Side-chain swaps in a minibinder against a DUF2508 protein

The target is a DUF2508 domain-containing protein from Eubacteriales: MDKRVILDLLMQSAERNRTEYSEDDLELLSAIKDAITEMEVARSLFNSVSDPQLIELAIHAEDVAKTRYNYLITMAKKRELKRIN

The starting design is a 92-residue minibinder: LSPKELESIENKEKAKKEKKNWEELFDKIEAFDLSPKIRAKVQDARKRIKDILDKAINAKSLSNEELRSTQFDIALPLMNLMAFFAMDDDND

The predicted pose of the binder on its target:
């Protein structure tokens, strides 16, 4: 799937600048990347199981990951805005 | 040249190299057969990253702190695009 290849290219590019970030920025960006990975994992689980309880688990896991992503992105945007140029 | 002027020159060269690397990446991505919705998302991220880097390159000076802030700011549109691809949206 072209989407997976493109996601992998983006992930590789995100890793190139690890040594350029401050420790606090790296932690925040790593947390965002982890939330994105959790969304992908939850979607994969949803697509691979037929047990209704496992389908429900996958739906909740994706919702948790999306909520964490949204929170972390909000924090990153606030950090950007505090540096108003 | 003062130490701060040398710092700025070096940092602008780093920003220009980063801009070239991002342009090459987005050229590869846009070479895929992308649906209109996916292409719009990719092009939006490309433009946001280009604008952030151009602002840094065209600034009067670019300190080490400003370069690091530029690199952090680029990560936001990048993460947004990555999240878009991770969510498995319908993208005819």
């Amino acid at each position: 799937m072209d989407k997976r290849v493109i996601l992998d290219l983006l992930m590789q590019s995100a890793e190139r600048n690890r040594t350029e970030y401050s420790e606090d920025d790296l932690e925040l960006l790593s947390a965002i990347k982890d939330a994105i990975t959790e969304m992908e994992v939850a979607r994969s689980l949803f697509n691979s199981v037929s047990d209704p309880q496992l389908i429900e688990l996958a739906i909740h896991a994706e919702d948790v990951a999306k909520t964490r992503y949204n929170y972390l992105i909000t924090m990153a945007k606030k950090r950007e805005l505090k540096r108003i140029n | 040249l003062s130490p701060k002027e040398l710092e700025s020159i070096e940092n602008k060269e780093k920003a220009k190299k980063e801009k070239k690397n991002w342009e090459e990446l987005f050229d590869k991505i846009e070479a895929f057969d992308l649906s209109p919705k996916i292409r719009a998302k990719v092009q939006d991220a490309r433009k946001r990253i280009k604008d952030i880097l151009d602002k840094a390159i065209n600034a009067k000076s670019l300190s080490n702190e400003e370069l690091r802030s530029t690199q952090f700011d680029i990560a936001l549109p990048l993460m947004n695009l990555m999240a878009f691809f991770a969510m498995d949206d319908d993208n005819d």

The site is mostly helical. The target offers nonpolar side chains, including Ile6, Leu7, Leu10, Leu29, Ile32 and Ile36, alongside charged ones such as Lys3, Glu20, Arg43 and Arg83. The binder meets them with helices 1 and 3 and nearby loops. Every structure and outcome here is computed, and none has been measured.

Each candidate carries one swap in the binder and is compared with the reference, the best design so far, beginning with the starting design.

Binder Phe85, in helix 3, rests against target Lys3, Ile6, Leu7 and Leu10. Is Phe85Asp expected to make the binder weaker?

Prediction: Yes, far weaker, and the swap is dropped. The candidate cannot be placed on the target with confidence, so its contacts are unknown. A short, charged side chain probably leaves this nonpolar patch uncovered and is costly to take out of water.

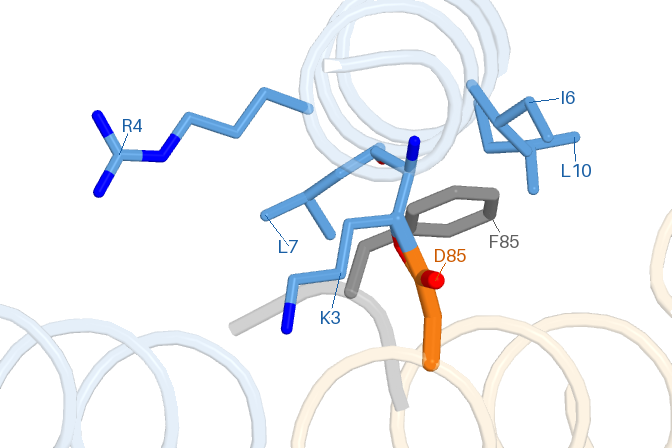
Phe85Asp, with the old side chain in gray, the new one in orange and target Lys3, Arg4, Ile6, Leu7 and Leu10 in blue. Each close-up shows one of several predicted models, with close polar atoms joined by dashes; some don't hold up in repeat predictions, and the text doesn't count them.

Phe85Glu replaces the same ring, beside target Ile6, Leu7 and Leu10, with a longer acid. True or false: this candidate would outperform the reference in modelled binding?

Prediction: False, it would fall far short, and Phe85 stays. Again no reliable bound arrangement emerges. The extra carbon brings no rescue, which suggests that neither acid can stand in for a broad hydrophobic ring.

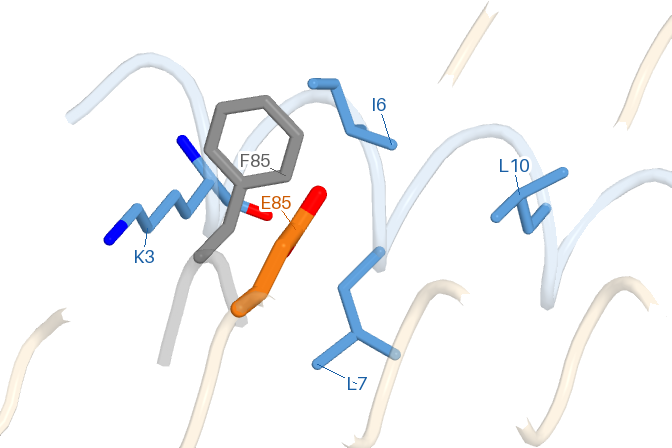
Phe85Glu with target Lys3, Ile6, Leu7 and Leu10.

Binder Lys55 sits in helix 2 and makes no consistent contact with the target. Does Lys55His hurt predicted binding?

Prediction: No, binding is essentially unchanged, and the reference stands. Histidine finds no lasting partner either, so the position probably lies too far from the interface to matter much.

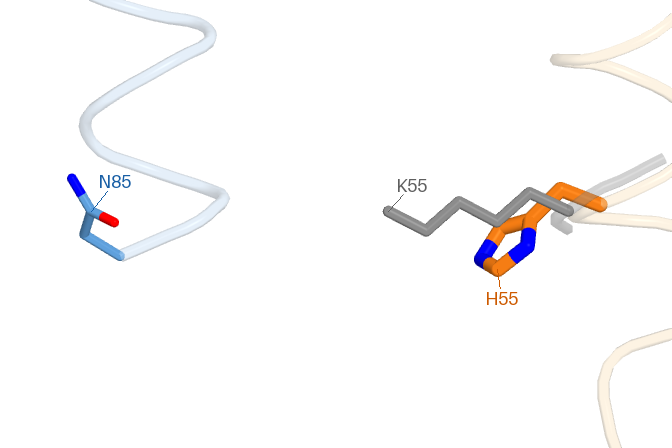
Lys55His with target Asn85.

Binder Ser69, in helix 3, touches target Arg83 and forms a hydrogen bond with it. What is the computed verdict on Ser69Arg?

Prediction: Indifferent, with no real change, so Ser69 remains. Arginine still lies against target Arg83 but lacks the hydrogen bond. That bond seems to contribute little, and two flexible side chains may be able to hold their positive charges apart.

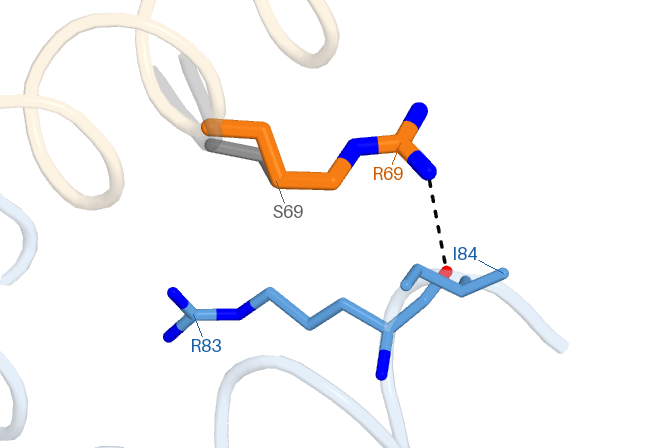
Ser69Arg beside target Arg83 and Ile84.

Binder Trp22, in helix 1, leans on target Ser13. Is Trp22Phe bad news for modelled binding?

Prediction: No, good news: binding rises, and Trp22Phe enters the reference. The phenylalanine meets target Asn17 instead, one helical turn from Ser13. The smaller ring may sit more comfortably against this helix, although the exchange of partners does not by itself explain the gain.

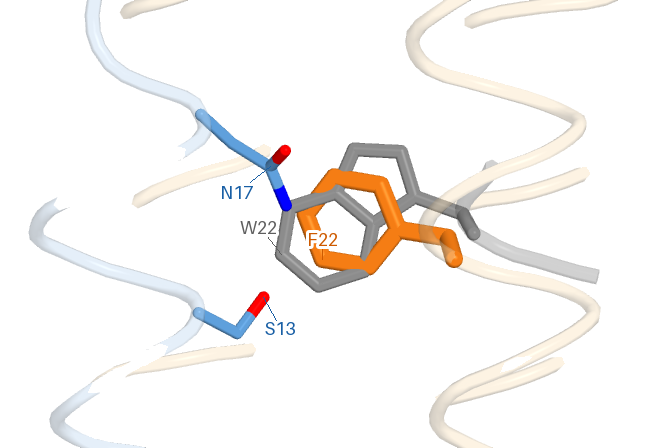
Trp22Phe with target Ser13 and Asn17.

In the reference, binder Asp88 lies in the loop after helix 3 and makes a backbone hydrogen bond to target Lys3. Is Asp88Ile expected to weaken the binder?

Prediction: No, it makes it stronger, and the reference becomes Trp22Phe/Asp88Ile. Isoleucine keeps the backbone bond while its neighbours shift. Binder Phe85 and Ala86 gain backbone hydrogen bonds to target Lys3, and Phe85 trades its packing against target Lys3 and Leu7 for contact with Met1. Binder Phe32 loses touch with target Asp2. The benefit is probably indirect, with the end of helix 3 settling so that its backbone engages the lysine better.

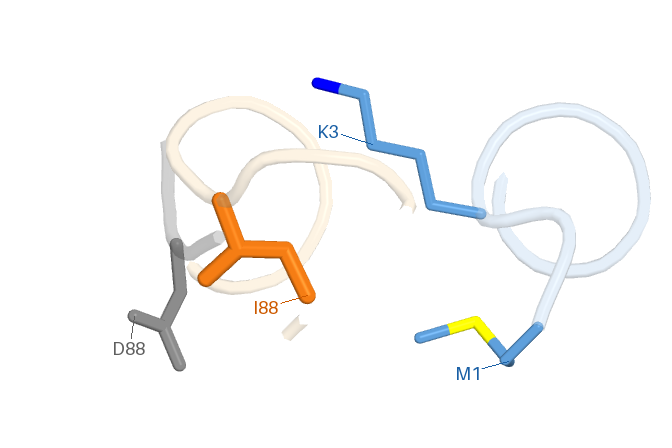
Asp88Ile near target Met1 and Lys3.

Binder Gln71, in helix 3, touches and hydrogen-bonds to target Glu20, while its backbone bonds to target Tyr21. True or false: Gln71Leu would outperform the reference in predicted binding?

Prediction: True, it would, and the swap is carried forward. Leucine gives up the hydrogen bond to target Glu20 but still lies against that residue, keeps the backbone bond and also reaches target Asn17. Elsewhere, binder Met87 gains contact with target Glu62, and binder Met82 loses target Ala14. Polar residues have carbon atoms to pack against too, and covering them may be worth more than a hydrogen bond that water can replace.

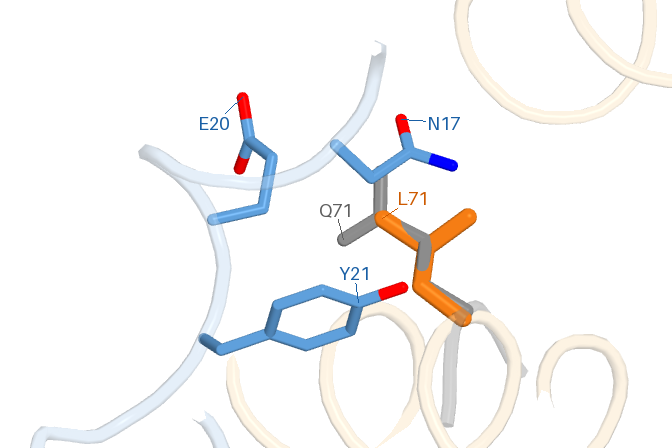
Gln71Leu with target Asn17, Glu20 and Tyr21.

Binder Leu81, in helix 3, sits against target Leu10. Does Leu81Tyr hurt computed binding?

Prediction: Yes, it hurts badly, and Leu81 is retained. Tyrosine still touches target Leu10, and binder Arg68 gains contact with target Glu20, but binder Phe85 loses its backbone bond to target Lys3. These changes are modest for so large a drop. One possibility is that the bulky, hydroxyl-tipped ring crowds a space suited to leucine and disturbs the next turn of the helix.

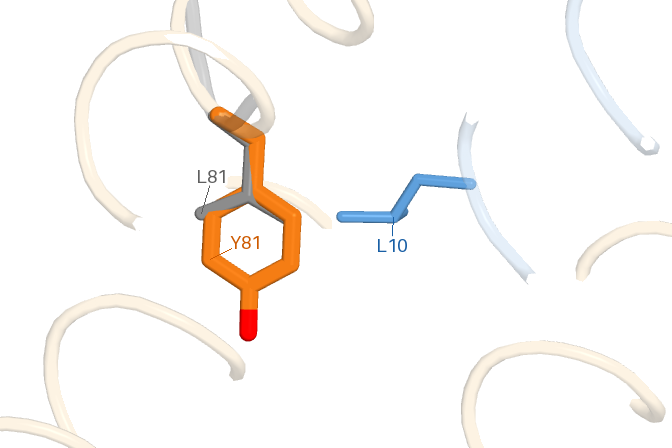
Leu81Tyr beside target Leu10.

Binder Ala86, near the end of helix 3, touches target Glu40 and bonds through its backbone to target Lys3. What is the modelled verdict on Ala86Arg?

Prediction: Unfavorable, with much weaker binding, so the swap is set aside. Arginine keeps both contacts, forms a salt bridge with target Glu40 and reaches target Leu7 and Ile36. Binder Asp90 also pairs with target Lys3, and binder Phe72 meets target Arg83. However, binder Met82 loses target Ile36, and the salt bridge between binder Asp89 and target Arg43 breaks. The long side chain probably wedges into too small a space, costing more than its new contacts return.

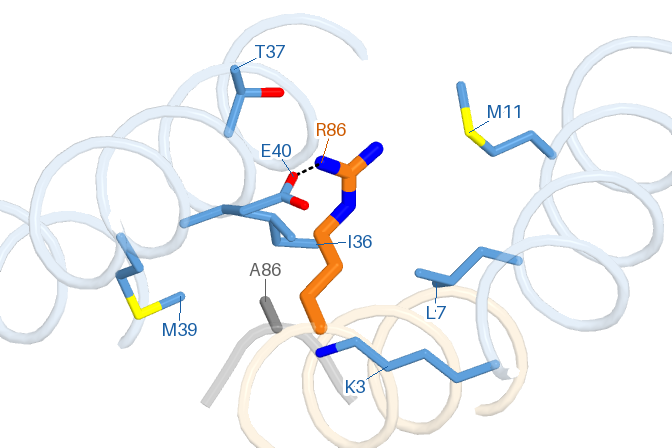
Ala86Arg among target Lys3, Leu7, Ile36, Met39 and Glu40.

Ala86His puts a ring in place of the same methyl group, next to target Lys3 and Glu40. Is that bad news for predicted binding?

Prediction: Yes, binding suffers greatly, and Ala86 stays. Histidine keeps alanine's contacts and adds target Leu7 and Ile36. The bridge from binder Asp89 to target Arg43 is lost again, as is the backbone bond from binder Leu71 to target Tyr21. Since histidine is mostly uncharged, bulk is the likelier problem it shares with arginine.

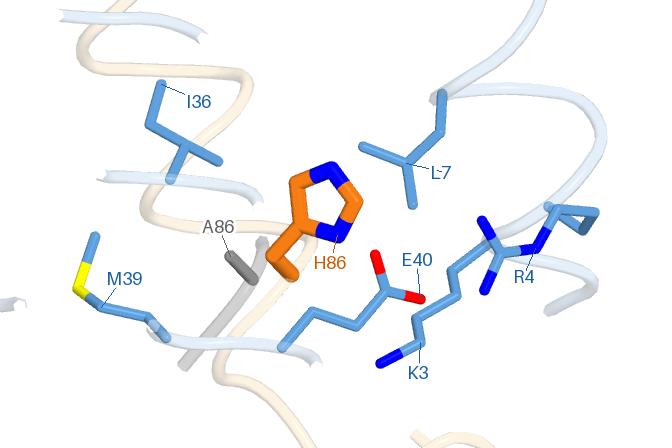
Ala86His among target Lys3, Leu7, Ile36, Met39 and Glu40.

Binder Phe32, in the loop after helix 1, covers target Val5 and Ile6. Is Phe32Leu expected to give a weaker binder?

Prediction: No, binding is about the same, and the reference is kept. Leucine holds on to target Ile6 but no longer reaches Val5. A smaller hydrophobic side chain appears to be enough at this edge of the site.

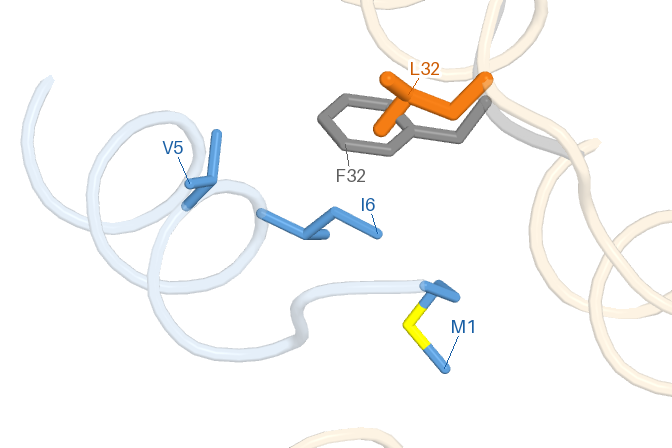
Phe32Leu with target Met1, Val5 and Ile6.

Binder Met79, in the middle of helix 3, nestles against target Leu29, Ile32 and Ile36. True or false: Met79Ala would beat the reference in computed binding?

Prediction: False, the two would roughly tie, so Met79 remains. Alanine only grazes target Ile32, Ile36 and Tyr69. Meanwhile binder Met82 picks up target Ala14, binder Ile88 touches target Lys3, and binder Arg68 bonds to the backbone of target Glu20. These adjustments may offset the lost packing, or methionine may contribute less than its location suggests.

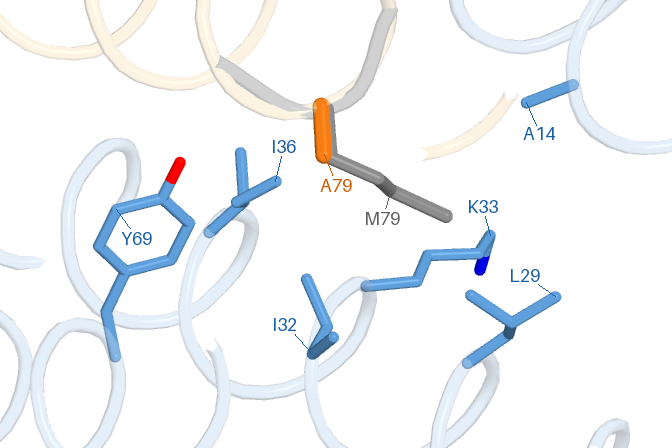
Met79Ala with target Leu29, Ile32, Ile36 and Tyr69.

Binder Phe72, in helix 3, lies among target Asp25, Leu29, Ala76 and Arg79. Does Phe72Tyr hurt modelled binding?

Prediction: No, binding is essentially unchanged, and the swap is not adopted. Tyrosine keeps those partners, adds target Glu80 and Arg83, and hydrogen-bonds to the backbone of target Ala76. Binder Leu71 loses its backbone bond to target Tyr21. The gains and the loss may cancel, with the ring doing the main work in both versions.

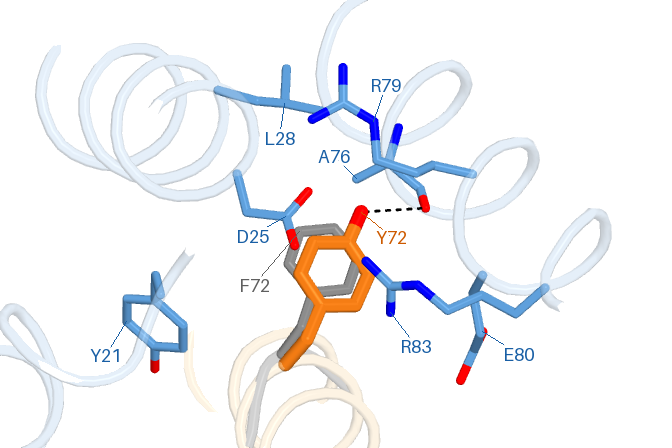
Phe72Tyr among target Asp25, Ala76, Arg79, Glu80 and Arg83.

Binder Asp92, at the tip of the C-terminal loop, touches target Met1. What is the predicted verdict on Asp92Gly?

Prediction: Indifferent, with no real change, and Asp92 stays. Glycine has no persistent contact with the target. Chain ends are often mobile, so the lost contact is probably worth little.

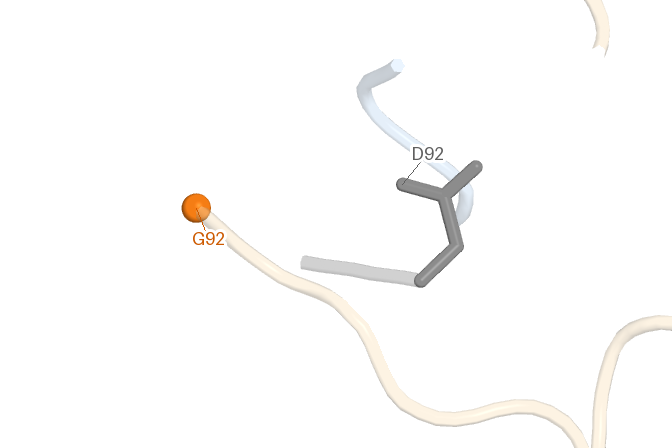
Asp92Gly, with the old binder laid onto the new pose and no target residue close enough to draw.

Binder Arg68, in helix 3, only brushes target Glu20 and Ser22. Is Arg68Gln bad news for computed binding?

Prediction: No, the news is neutral, and the reference holds. Glutamine forms a hydrogen bond to the backbone of target Glu20. At the rim of an interface, such a bond likely just replaces one made with water.

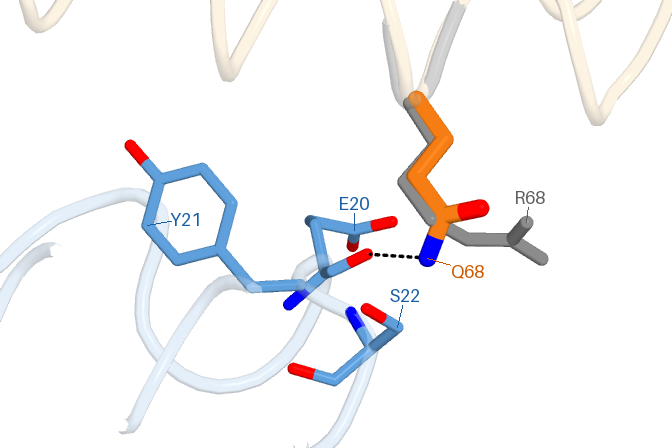
Arg68Gln near target Glu20, Tyr21 and Ser22.

Binder Met87, at the end of helix 3, contacts target Met39 and Glu62 and makes a backbone hydrogen bond to target Arg43. Is Met87Asn expected to make the binder weaker?

Prediction: No, binding stays level, and Met87 is kept. Asparagine loses both packing contacts but preserves the backbone bond, which suggests that the methionine side chain adds little here.

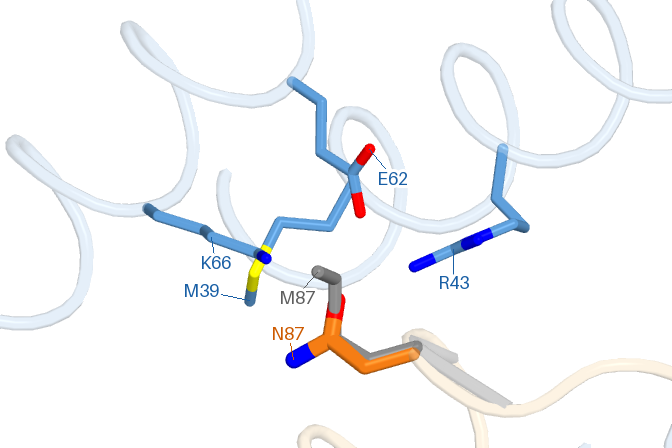
Met87Asn with target Met39, Arg43, Glu62 and Lys66.

Binder Ala86 still touches target Glu40, with its backbone bonded to target Lys3. True or false: Ala86Val would outperform the reference in modelled binding?

Prediction: False, the two would be about even, so Ala86 remains. Valine keeps these contacts, reaches target Leu7 and Met39, and adds a backbone bond to target Arg43. Binder Phe72 gains target Leu28, and binder Met87 gains packing against target Arg43. Unlike arginine and histidine, valine stops short of target Ile36 and spares the salt bridge of binder Asp89. The space seems to admit a small branched side chain without rewarding it.

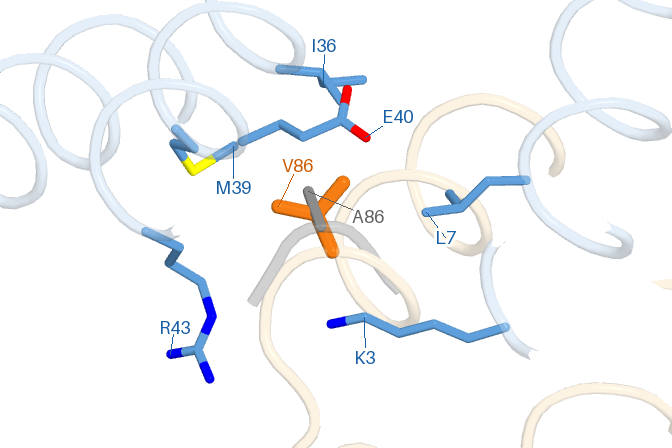
Ala86Val among target Lys3, Leu7, Ile36, Met39, Glu40 and Arg43.

Met79Leu puts a branched side chain where the binder's methionine meets target Leu29, Ile32 and Ile36. Does it hurt predicted binding?

Prediction: No, binding is much the same, and the reference is unchanged. Leucine keeps target Ile32 and Ile36 and exchanges Leu29 for Lys33. With alanine also tolerated, the exact size of a nonpolar residue here appears unimportant.

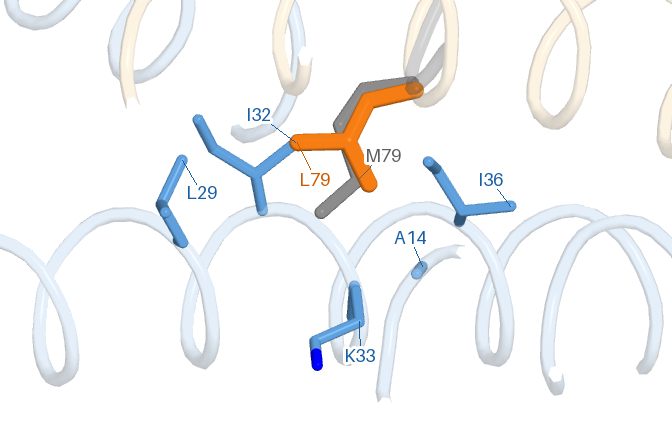
Met79Leu with target Leu29, Ile32, Lys33 and Ile36.

The best design overall is Trp22Phe/Asp88Ile/Gln71Leu. It is predicted to bind far better than the starting design, and its interface is modelled with confidence.

Its sequence is: LSPKELESIENKEKAKKEKKNFEELFDKIEAFDLSPKIRAKVQDARKRIKDILDKAINAKSLSNEELRSTLFDIALPLMNLMAFFAMIDDND

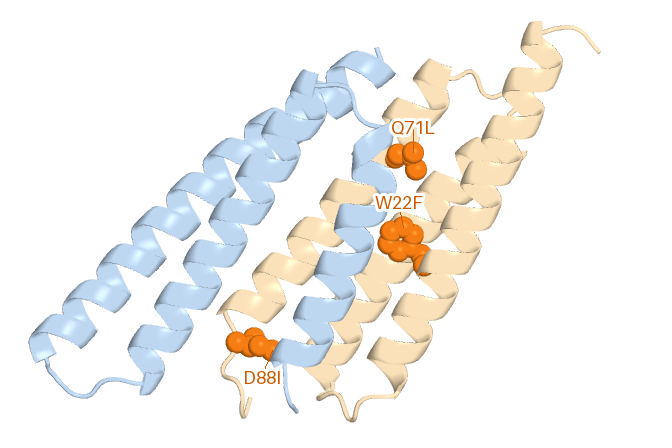
The whole final complex, with the target in pale blue, the binder in pale orange and the side chains that differ from the start as orange spheres.

The predictions favor a binder that lays a hydrophobic face of helix 3 across the target's helices. The most sensitive positions tested cluster near target Ile6, Leu7, Leu10 and Glu40. There the binder does best with phenylalanine at 85, leucine at 81 and a small residue, alanine or valine, at 86. Binder Leu78, Met82 and Ala83 extend this face in the model, though no swap tests them.

Around that core, the predictions favor phenylalanine over tryptophan at binder position 22, leucine over glutamine at 71 and isoleucine over aspartate at 88, with the nearby backbone hydrogen-bonded to target Lys3. Either phenylalanine or tyrosine serves at binder position 72, smaller nonpolar residues suffice at 32 and 79, and positions 55, 68, 69, 87 and 92 are indifferent to the swaps tried.

The changes to avoid in the binder are an acid at 85, tyrosine at 81 and a bulky residue at 86. An added hydrogen bond or salt bridge is not enough to raise predicted binding, especially when the side chain that makes it displaces contacts already in place.